Tuning a nanobody against Cuniculiplasma Gar1

Our starting design was a 120-residue nanobody set against the strands and loops of Gar1, an H/ACA RNA-protein complex protein from Cuniculiplasma. Every structure and binding change here was computed, and none was measured.

The target: MQISLPIYHDLGNEFVVLNVSEDLINRAVFDNKGNKVGRIVRIIGPISEPMGVVVLSKKFDSEDRRVFVKN

The starting nanobody: QVQLQESGGGSVQAGGSLRLSCVASGSTSNIVAMDWYRQAPGKQRELVAGILRGGGALYGDFVKGRFTISRDNAKNTVYLQMDSLKPEDTAVYYCAAFVLPAGSPPPNYWGHGTQVTVSS

In silico complex, binder last:
């Protein structure tokens, strides 16, 4: 089962993603082809609307608009 | 299906303040975030601030506490309060909306922009 995380902002070496919870911190994220592209390093924003910060391990085309967390 | 209209731009001396407004209309129920971007001549468009429907905010690094984004959900309006303005803040400021599900390059909808000019 995969969790889809919409990309809200591309900040160069980091993405801000939505649809996260605190239990996703430190999880690897993947592109739609299953390649690892980064990791969720912190959760920001209010508790009711958390956002995740993803640090990229390789260049990623933000026009895919999503990254994924594998089960 | 979302229309965005900016207002509040203009000319101001360095150190001054401006407040931008952006009204969203049309199919606004799917808007999850509204943003301000800016673009100076010869530069790439850059994020100034974004605000989620529930009020969570994100700012570009250059803002450094000088700008505040806020929203009035009843009016489908977001505001950008810009204080301590500098000449390098001179740009066209664009309102943008992020709608889910995303399928195209973000943001999904753009306003026409409002000019901000800061003279030294």
């Amino acid at each position: 089962m995969q969790i889809s995380l919409p990309i809200y902002h591309d900040l160069g070496n980091e993405f801000v993603v939505l649809n996260v919870s605190e239990d996703l911190i430190n999880r690897a994220v993947f592109d739609n082809k299953g390649n690892k592209v980064g990791r969720i390093v912190r959760i920001i924003g209010p508790i009711s609307e958390p956002m995740g910060v993803v640090v990229l391990s390789k260049k990623f085309d933000s026009e895919d608009r999503r990254v994924f967390v594998k089960n | 299906q979302v229309q965005l209209q900016e207002s509040g731009g203009g000319s101001v001396q360095a150190g001054g303040s401006l407040r931008l407004s952006c009204v969203a209309s049309g199919s606004t129920s799917n808007i999850v975030a509204m943003d301000w971007y800016r673009q100076a001549p010869g530069k790439q468009r850059e994020l100034v601030a974004g605000i989620l429907r529930g009020g969570g905010a994100l700012y570009g690094d250059f803002v450094k506490g000088r700008f505040t984004i806020s929203r009035d959900n009843a009016k489908n309006t977001v505001y950008l309060q810009m204080d301590s303005l500098k000449p390098e803040d001179t740009a066209v400021y664009y309102c943008a909306a992020f709608v889910l599900p995303a399928g195209s390059p973000p943001p999904n909808y753009w306003g026409h922009g409002t000019q901000v000019t800061v003279s030294s």

Numbering runs sequentially along each chain, not by an antibody scheme. All three of the binder's CDR loops met at target Tyr8, while framework residues Tyr37 and Leu47 held neighbouring target His9. On one side, the backbone of CDR2 glycines 54 to 56 hydrogen-bonded to target Glu49. On the other, CDR3 lay against target Pro6, Ile7 and Arg65. Each candidate made swaps in the template, meaning the best binder so far, and was compared with it.

1. We began with A33G/F98Y. Binder Ala33 rested on target Tyr8, and Phe98 on target Ile7, Tyr8 and Arg65. With these swaps, the predicted interaction was essentially undisturbed, and the template stayed. No reliable pose emerged to show why.

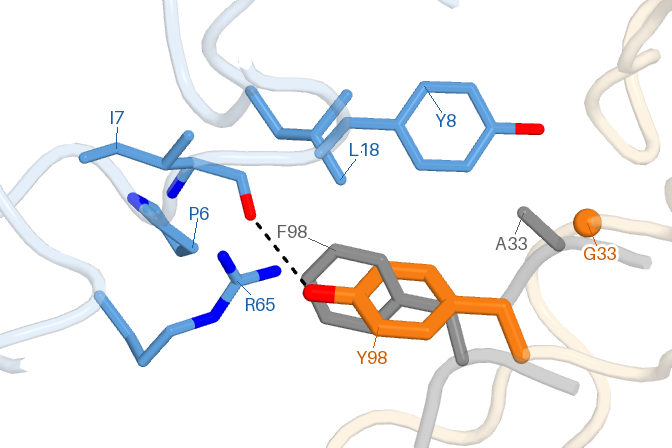
A33G/F98Y near target Ile7, Tyr8 and Arg65, with old side chains gray, new ones orange and target residues blue. These views use one predicted model apiece and draw its polar contacts as dashes; only those that persist from model to model count as bonds in the text.

2. M34F changed a residue that only grazed target Tyr8. In our computational screen, it was predicted to leave binding about unchanged. Phenylalanine was just as marginal a contact, and although binder Tyr37 lost its hydrogen bond to target His9, that carried no evident cost.

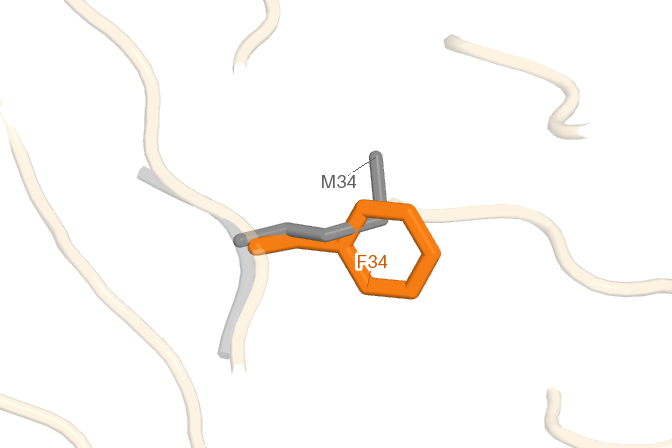
M34F, with no target residue close enough to draw.

3. D35W/F98N replaced Asp35, which hydrogen-bonded to target Tyr8, and Phe98, which leaned on the same residue. Computationally, this candidate bound unfavorably compared with the template. Its placement was uncertain, but losing either a polar partner or an aromatic neighbour for that tyrosine could explain the result.

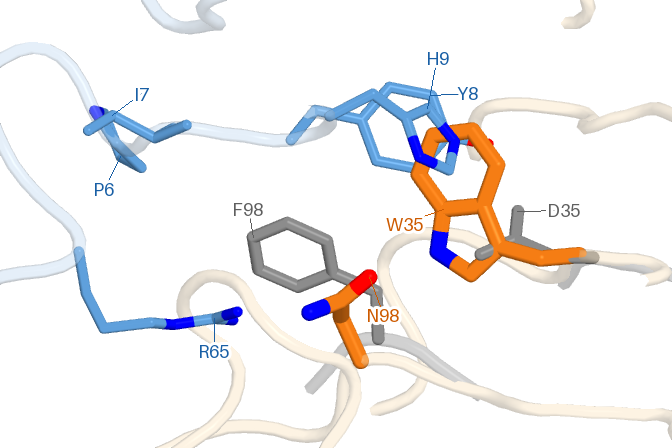
D35W/F98N laid onto the earlier pose, near target Ile7, Tyr8 and His9.

4. A57Y/N108I altered two residues that brushed target Met51 and Arg65, respectively. The pair was evaluated for its effect on binding, and the prediction was unfavorable. There was no dependable pose, and the faint original contacts did not explain the loss.

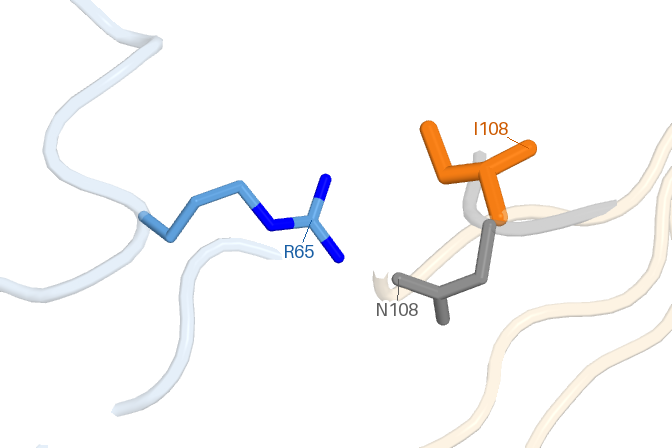
N108I laid onto the earlier pose, beside target Arg65.

5. Next came R53Y/L100I. Binder Arg53 hardly reached target Glu49, while Leu100 sat against target Pro6. The modelled interaction was largely undisturbed. The geometry was unresolved, though isoleucine may have preserved leucine's hydrophobic role.

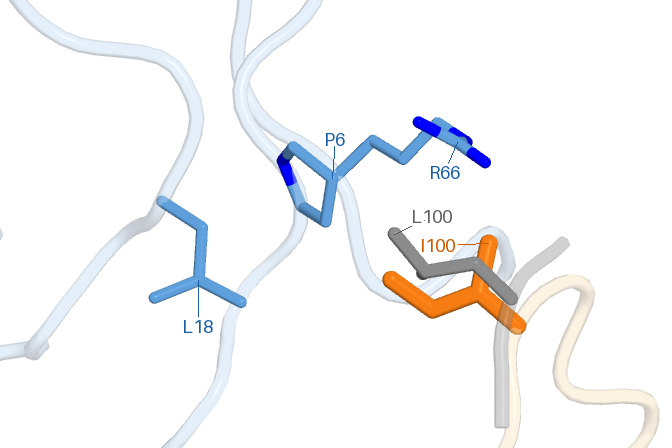
L100I near target Pro6, Leu18 and Arg66.

6. L52F/G56R changed Leu52, nestled among target Tyr8, Glu49 and Met51, and Gly56, whose backbone bonded to that glutamate. Our screen predicted that the pair would weaken binding. No trustworthy pose resulted, but either larger side chain might have crowded CDR2 against the target.

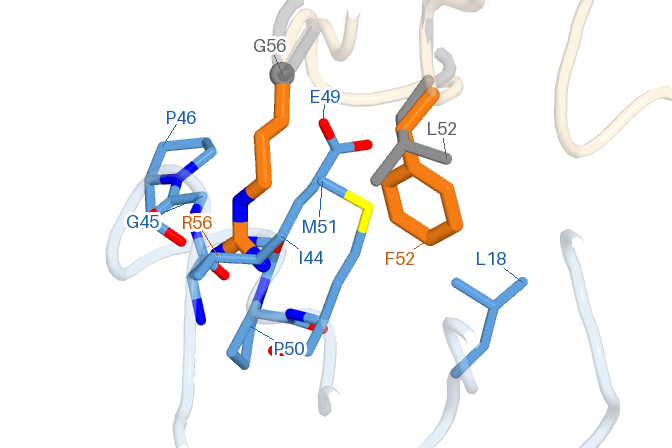
L52F/G56R laid onto the earlier pose, near target Pro46, Glu49 and Met51.

7. G50R/G55T replaced two glycines, the first skimming target Tyr8 and the second bonding through its backbone to target Glu49. Computationally, the binder carrying both compared unfavorably with the template. It could not be placed with confidence. Arginine may have lacked room beside the tyrosine, but neither swap was tested alone.

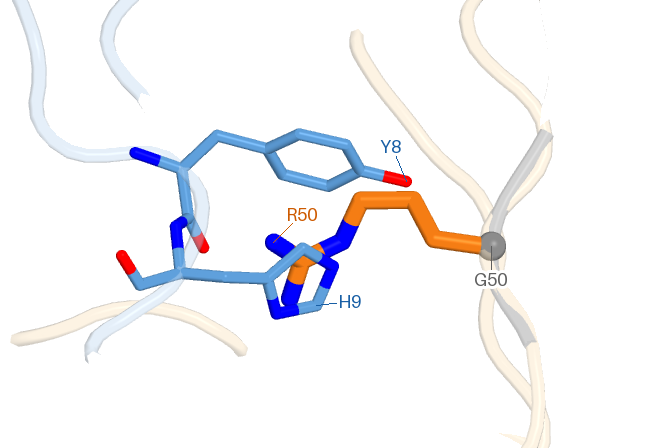
G50R laid onto the earlier pose, beside target Tyr8 and His9.

8. D35F/I51R involved two hydrogen-bond partners of target Tyr8, the binder's Asp35 side chain and Ile51 backbone. When we evaluated predicted binding, the call was unfavorable. The pose was again uncertain. Both candidates with an aromatic at position 35 had fared worse, suggesting a preference for the small polar aspartate, although each carried a second swap.

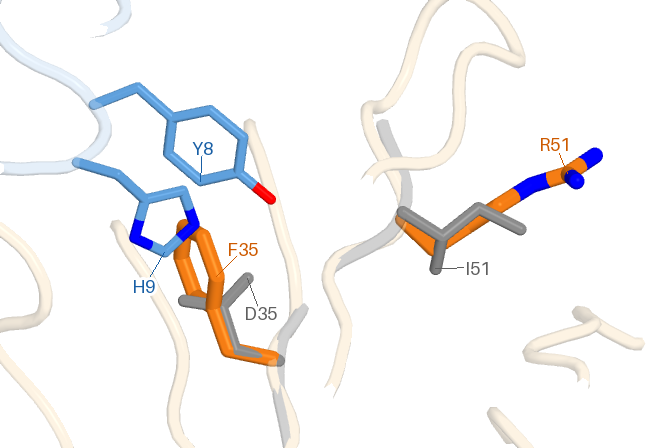
D35F/I51R laid onto the earlier pose, beside target Tyr8 and His9.

9. G56R/A102R put arginines at Gly56, a backbone partner of target Glu49, and Ala102, which touched target Arg65. Due to these swaps, the predicted interaction was undermined. Without a reliable pose, crowding at 56 and charge repulsion at 102 both remained possible causes.

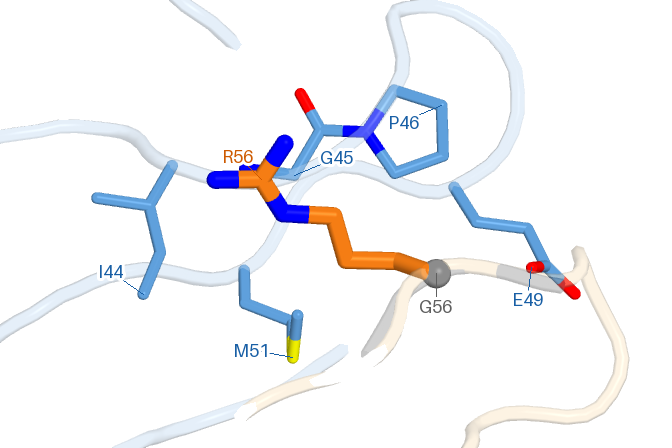
G56R laid onto the earlier pose, near target Pro46, Glu49 and Met51.

10. P101F/A102L changed Pro101, at the fringe of target Arg66, and Ala102, against target Arg65. In our screen, the pair was predicted to leave binding much the same. Binder Phe101 settled against target Pro6 and Arg66, but Leu102 found no steady partner, and Tyr37 lost its bond to target His9. Gains and losses may have cancelled.

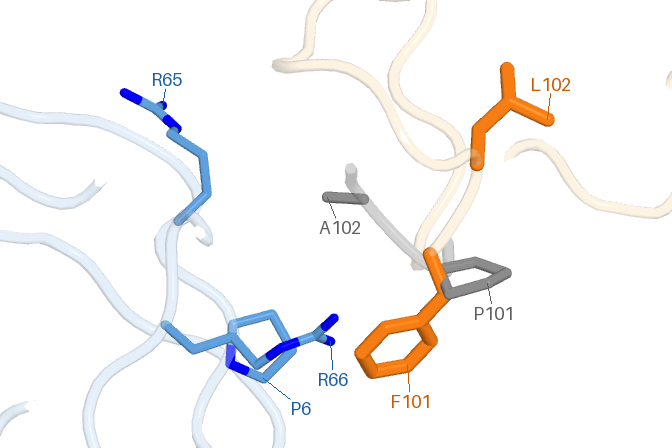
P101F/A102L near target Pro6, Arg65 and Arg66.

11. G56L changed only Gly56, with its backbone bond to target Glu49. Computationally, this candidate bound less favorably than the template. Although its pose was unresolved, the loss belonged to one swap. Together with the arginine candidates, it suggested too little room here for a large side chain.

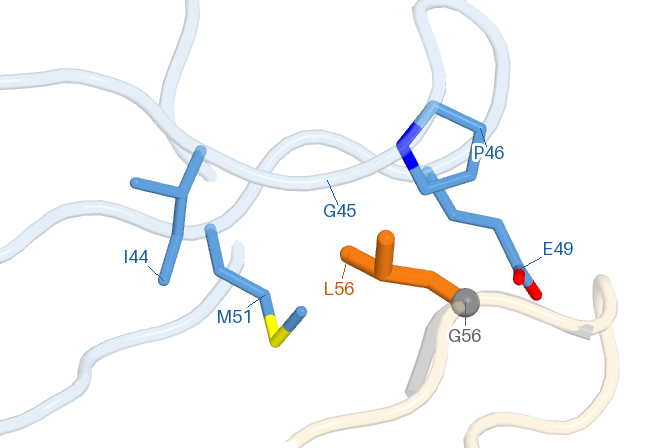
G56L laid onto the earlier pose, near target Ile44, Pro46 and Glu49.

12. P107K replaced a CDR3 proline that had no lasting target contact. It was evaluated for predicted binding, and the call was strongly favorable, making this the new template. Lys107 itself only brushed target Arg65. However, binder Pro105 now met target Asp64, and binder Pro106 gained target Pro6 and Arg66. Removing proline's backbone constraint plausibly let the neighbouring stretch of loop settle onto the surface.

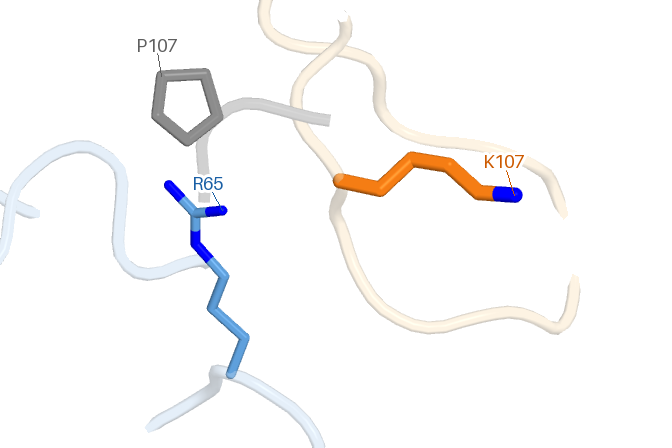
P107K beside target Arg65, with the old binder laid onto the new pose.

13. G54N/G55T replaced two glycines whose backbones bonded to target Glu49. With these swaps, the computed interaction was about as before, and we kept the template. Both backbone bonds survived, Asn54 added packing and a side-chain hydrogen bond to the glutamate, and binder Arg53 added a backbone bond to it. The extra contacts brought no clear benefit, perhaps because this turn accommodated glycine more easily.

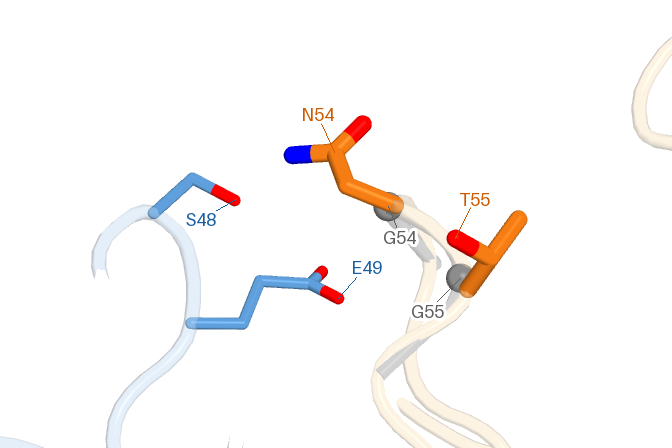
G54N/G55T beside target Ser48 and Glu49.

14. G56A/V99S changed Gly56, bonded to target Glu49, and Val99, which had no steady target partner. Our screen predicted that the pair would strengthen binding, and both swaps entered the template. Ala56 kept the backbone bond and tucked against target Pro46 and Glu49, while Ser99 still made no lasting contact. A methyl group may have filled a space too small for leucine or arginine, though an indirect contribution from serine could not be excluded.

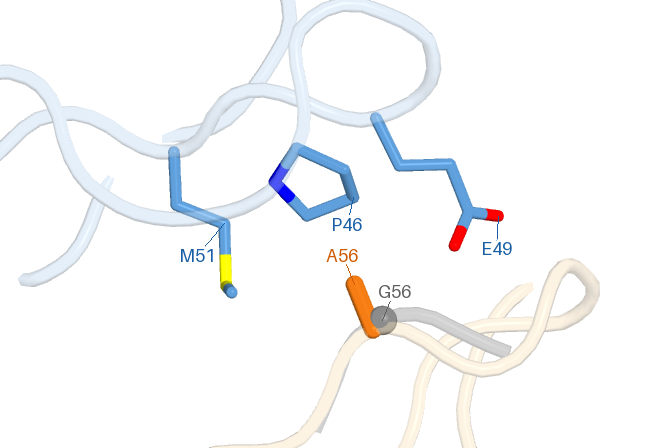
G56A near target Pro46, Glu49 and Met51.

15. L52F was now tried alone, with Leu52 touching target Tyr8, Leu18, Glu49 and Met51. Computationally, this candidate bound far less favorably than the template. Phenylalanine reached the same partners, but binder Gly54 and Gly55 lost their backbone bonds to target Glu49, and binder Asp35 lost contact with target His9. The rigid ring probably wedged the CDR2 turn out of position.

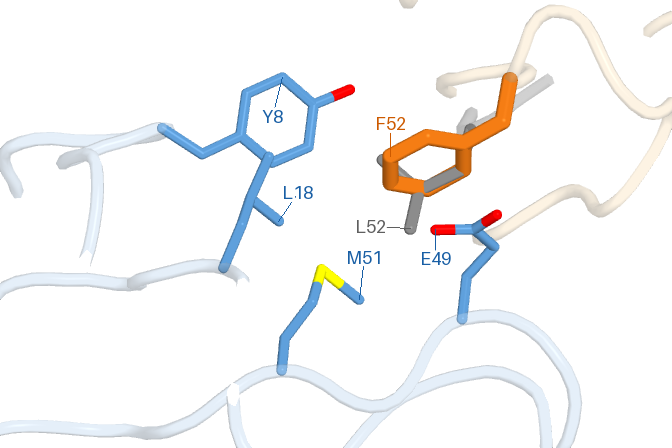
L52F among target Tyr8, Leu18, Glu49 and Met51.

16. L58F/K107W replaced Leu58, then lying against target Tyr8, His9 and Met51, and Lys107, which skimmed target Arg65. On evaluation, the binding prediction was unfavorable. Phe58 shifted to target Val16 and Ile44, Trp107 remained peripheral, and binder Tyr37 lost its packing against target His9. A looser fit around that histidine was a plausible cause, but the two swaps were not separated.

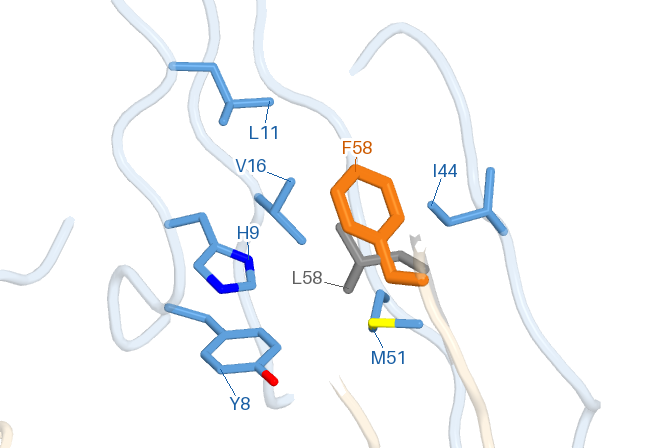
L58F near target His9, Val16, Ile44 and Met51.

17. A33G/F98Y returned on the current template, where Ala33 touched target Tyr8 and Phe98 touched target Ile7, Tyr8, Leu18 and Arg65. Due to these swaps, the predicted interaction was reinforced, and both were kept. Tyr98 gave up the arginine contact but held the others and hydrogen-bonded to the backbone of target Ile7. Gly33 only grazed target Tyr8, while binder Ile51 regained its backbone bond to that residue. The added hydroxyl and the room left by glycine may have worked together. Since this pair had been neutral at first, its value apparently depended on the intervening swaps.

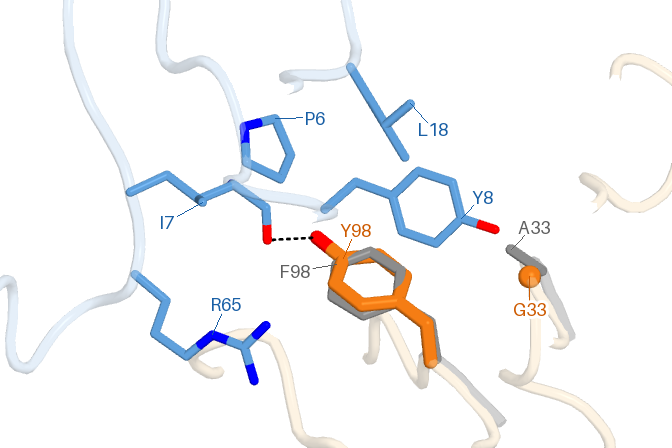
A33G/F98Y near target Ile7, Tyr8 and Leu18.

That candidate was the best overall, carrying A33G/G56A/F98Y/V99S/P107K. It was predicted to bind far better than the starting design, with a confidently modelled interface.

The final nanobody: QVQLQESGGGSVQAGGSLRLSCVASGSTSNIVGMDWYRQAPGKQRELVAGILRGGAALYGDFVKGRFTISRDNAKNTVYLQMDSLKPEDTAVYYCAAYSLPAGSPPKNYWGHGTQVTVSS

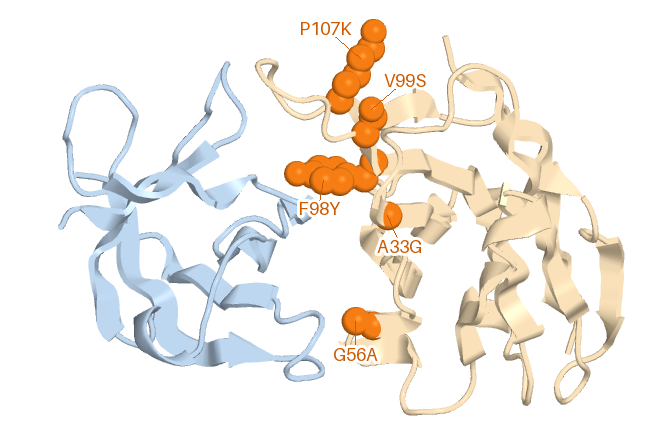
The final complex, with the target pale blue, the binder pale orange and side chains that differ from the start as orange spheres.

So what did this target want from a binder? Around target Tyr8 and His9, the predictions favored hydrogen bonds from binder Asp35, Tyr37 and the Ile51 backbone, with leucines at 47, 52 and 58 supplying nearby hydrophobic packing. In the improved template, they also favored tyrosine at 98, bonding to the target backbone, paired with glycine at 33.

At target Glu49, they favored a compact CDR2 turn offering backbone hydrogen bonds, with glycines sufficient at 54 and 55 and a small alanine at 56, which arrived alongside Ser99. In CDR3, they preferred lysine to proline at 107, with binder Leu100, Pro105, Pro106 and Asn108 covering target Pro6, Asp64 and Arg65.

What the predictions discouraged was mostly bulk where the fit was already close. The clearest cases were phenylalanine at 52 and leucine at 56. Paired swaps also cast doubt on aromatics at 35 and 58, and on arginine at 50, 51 and 56.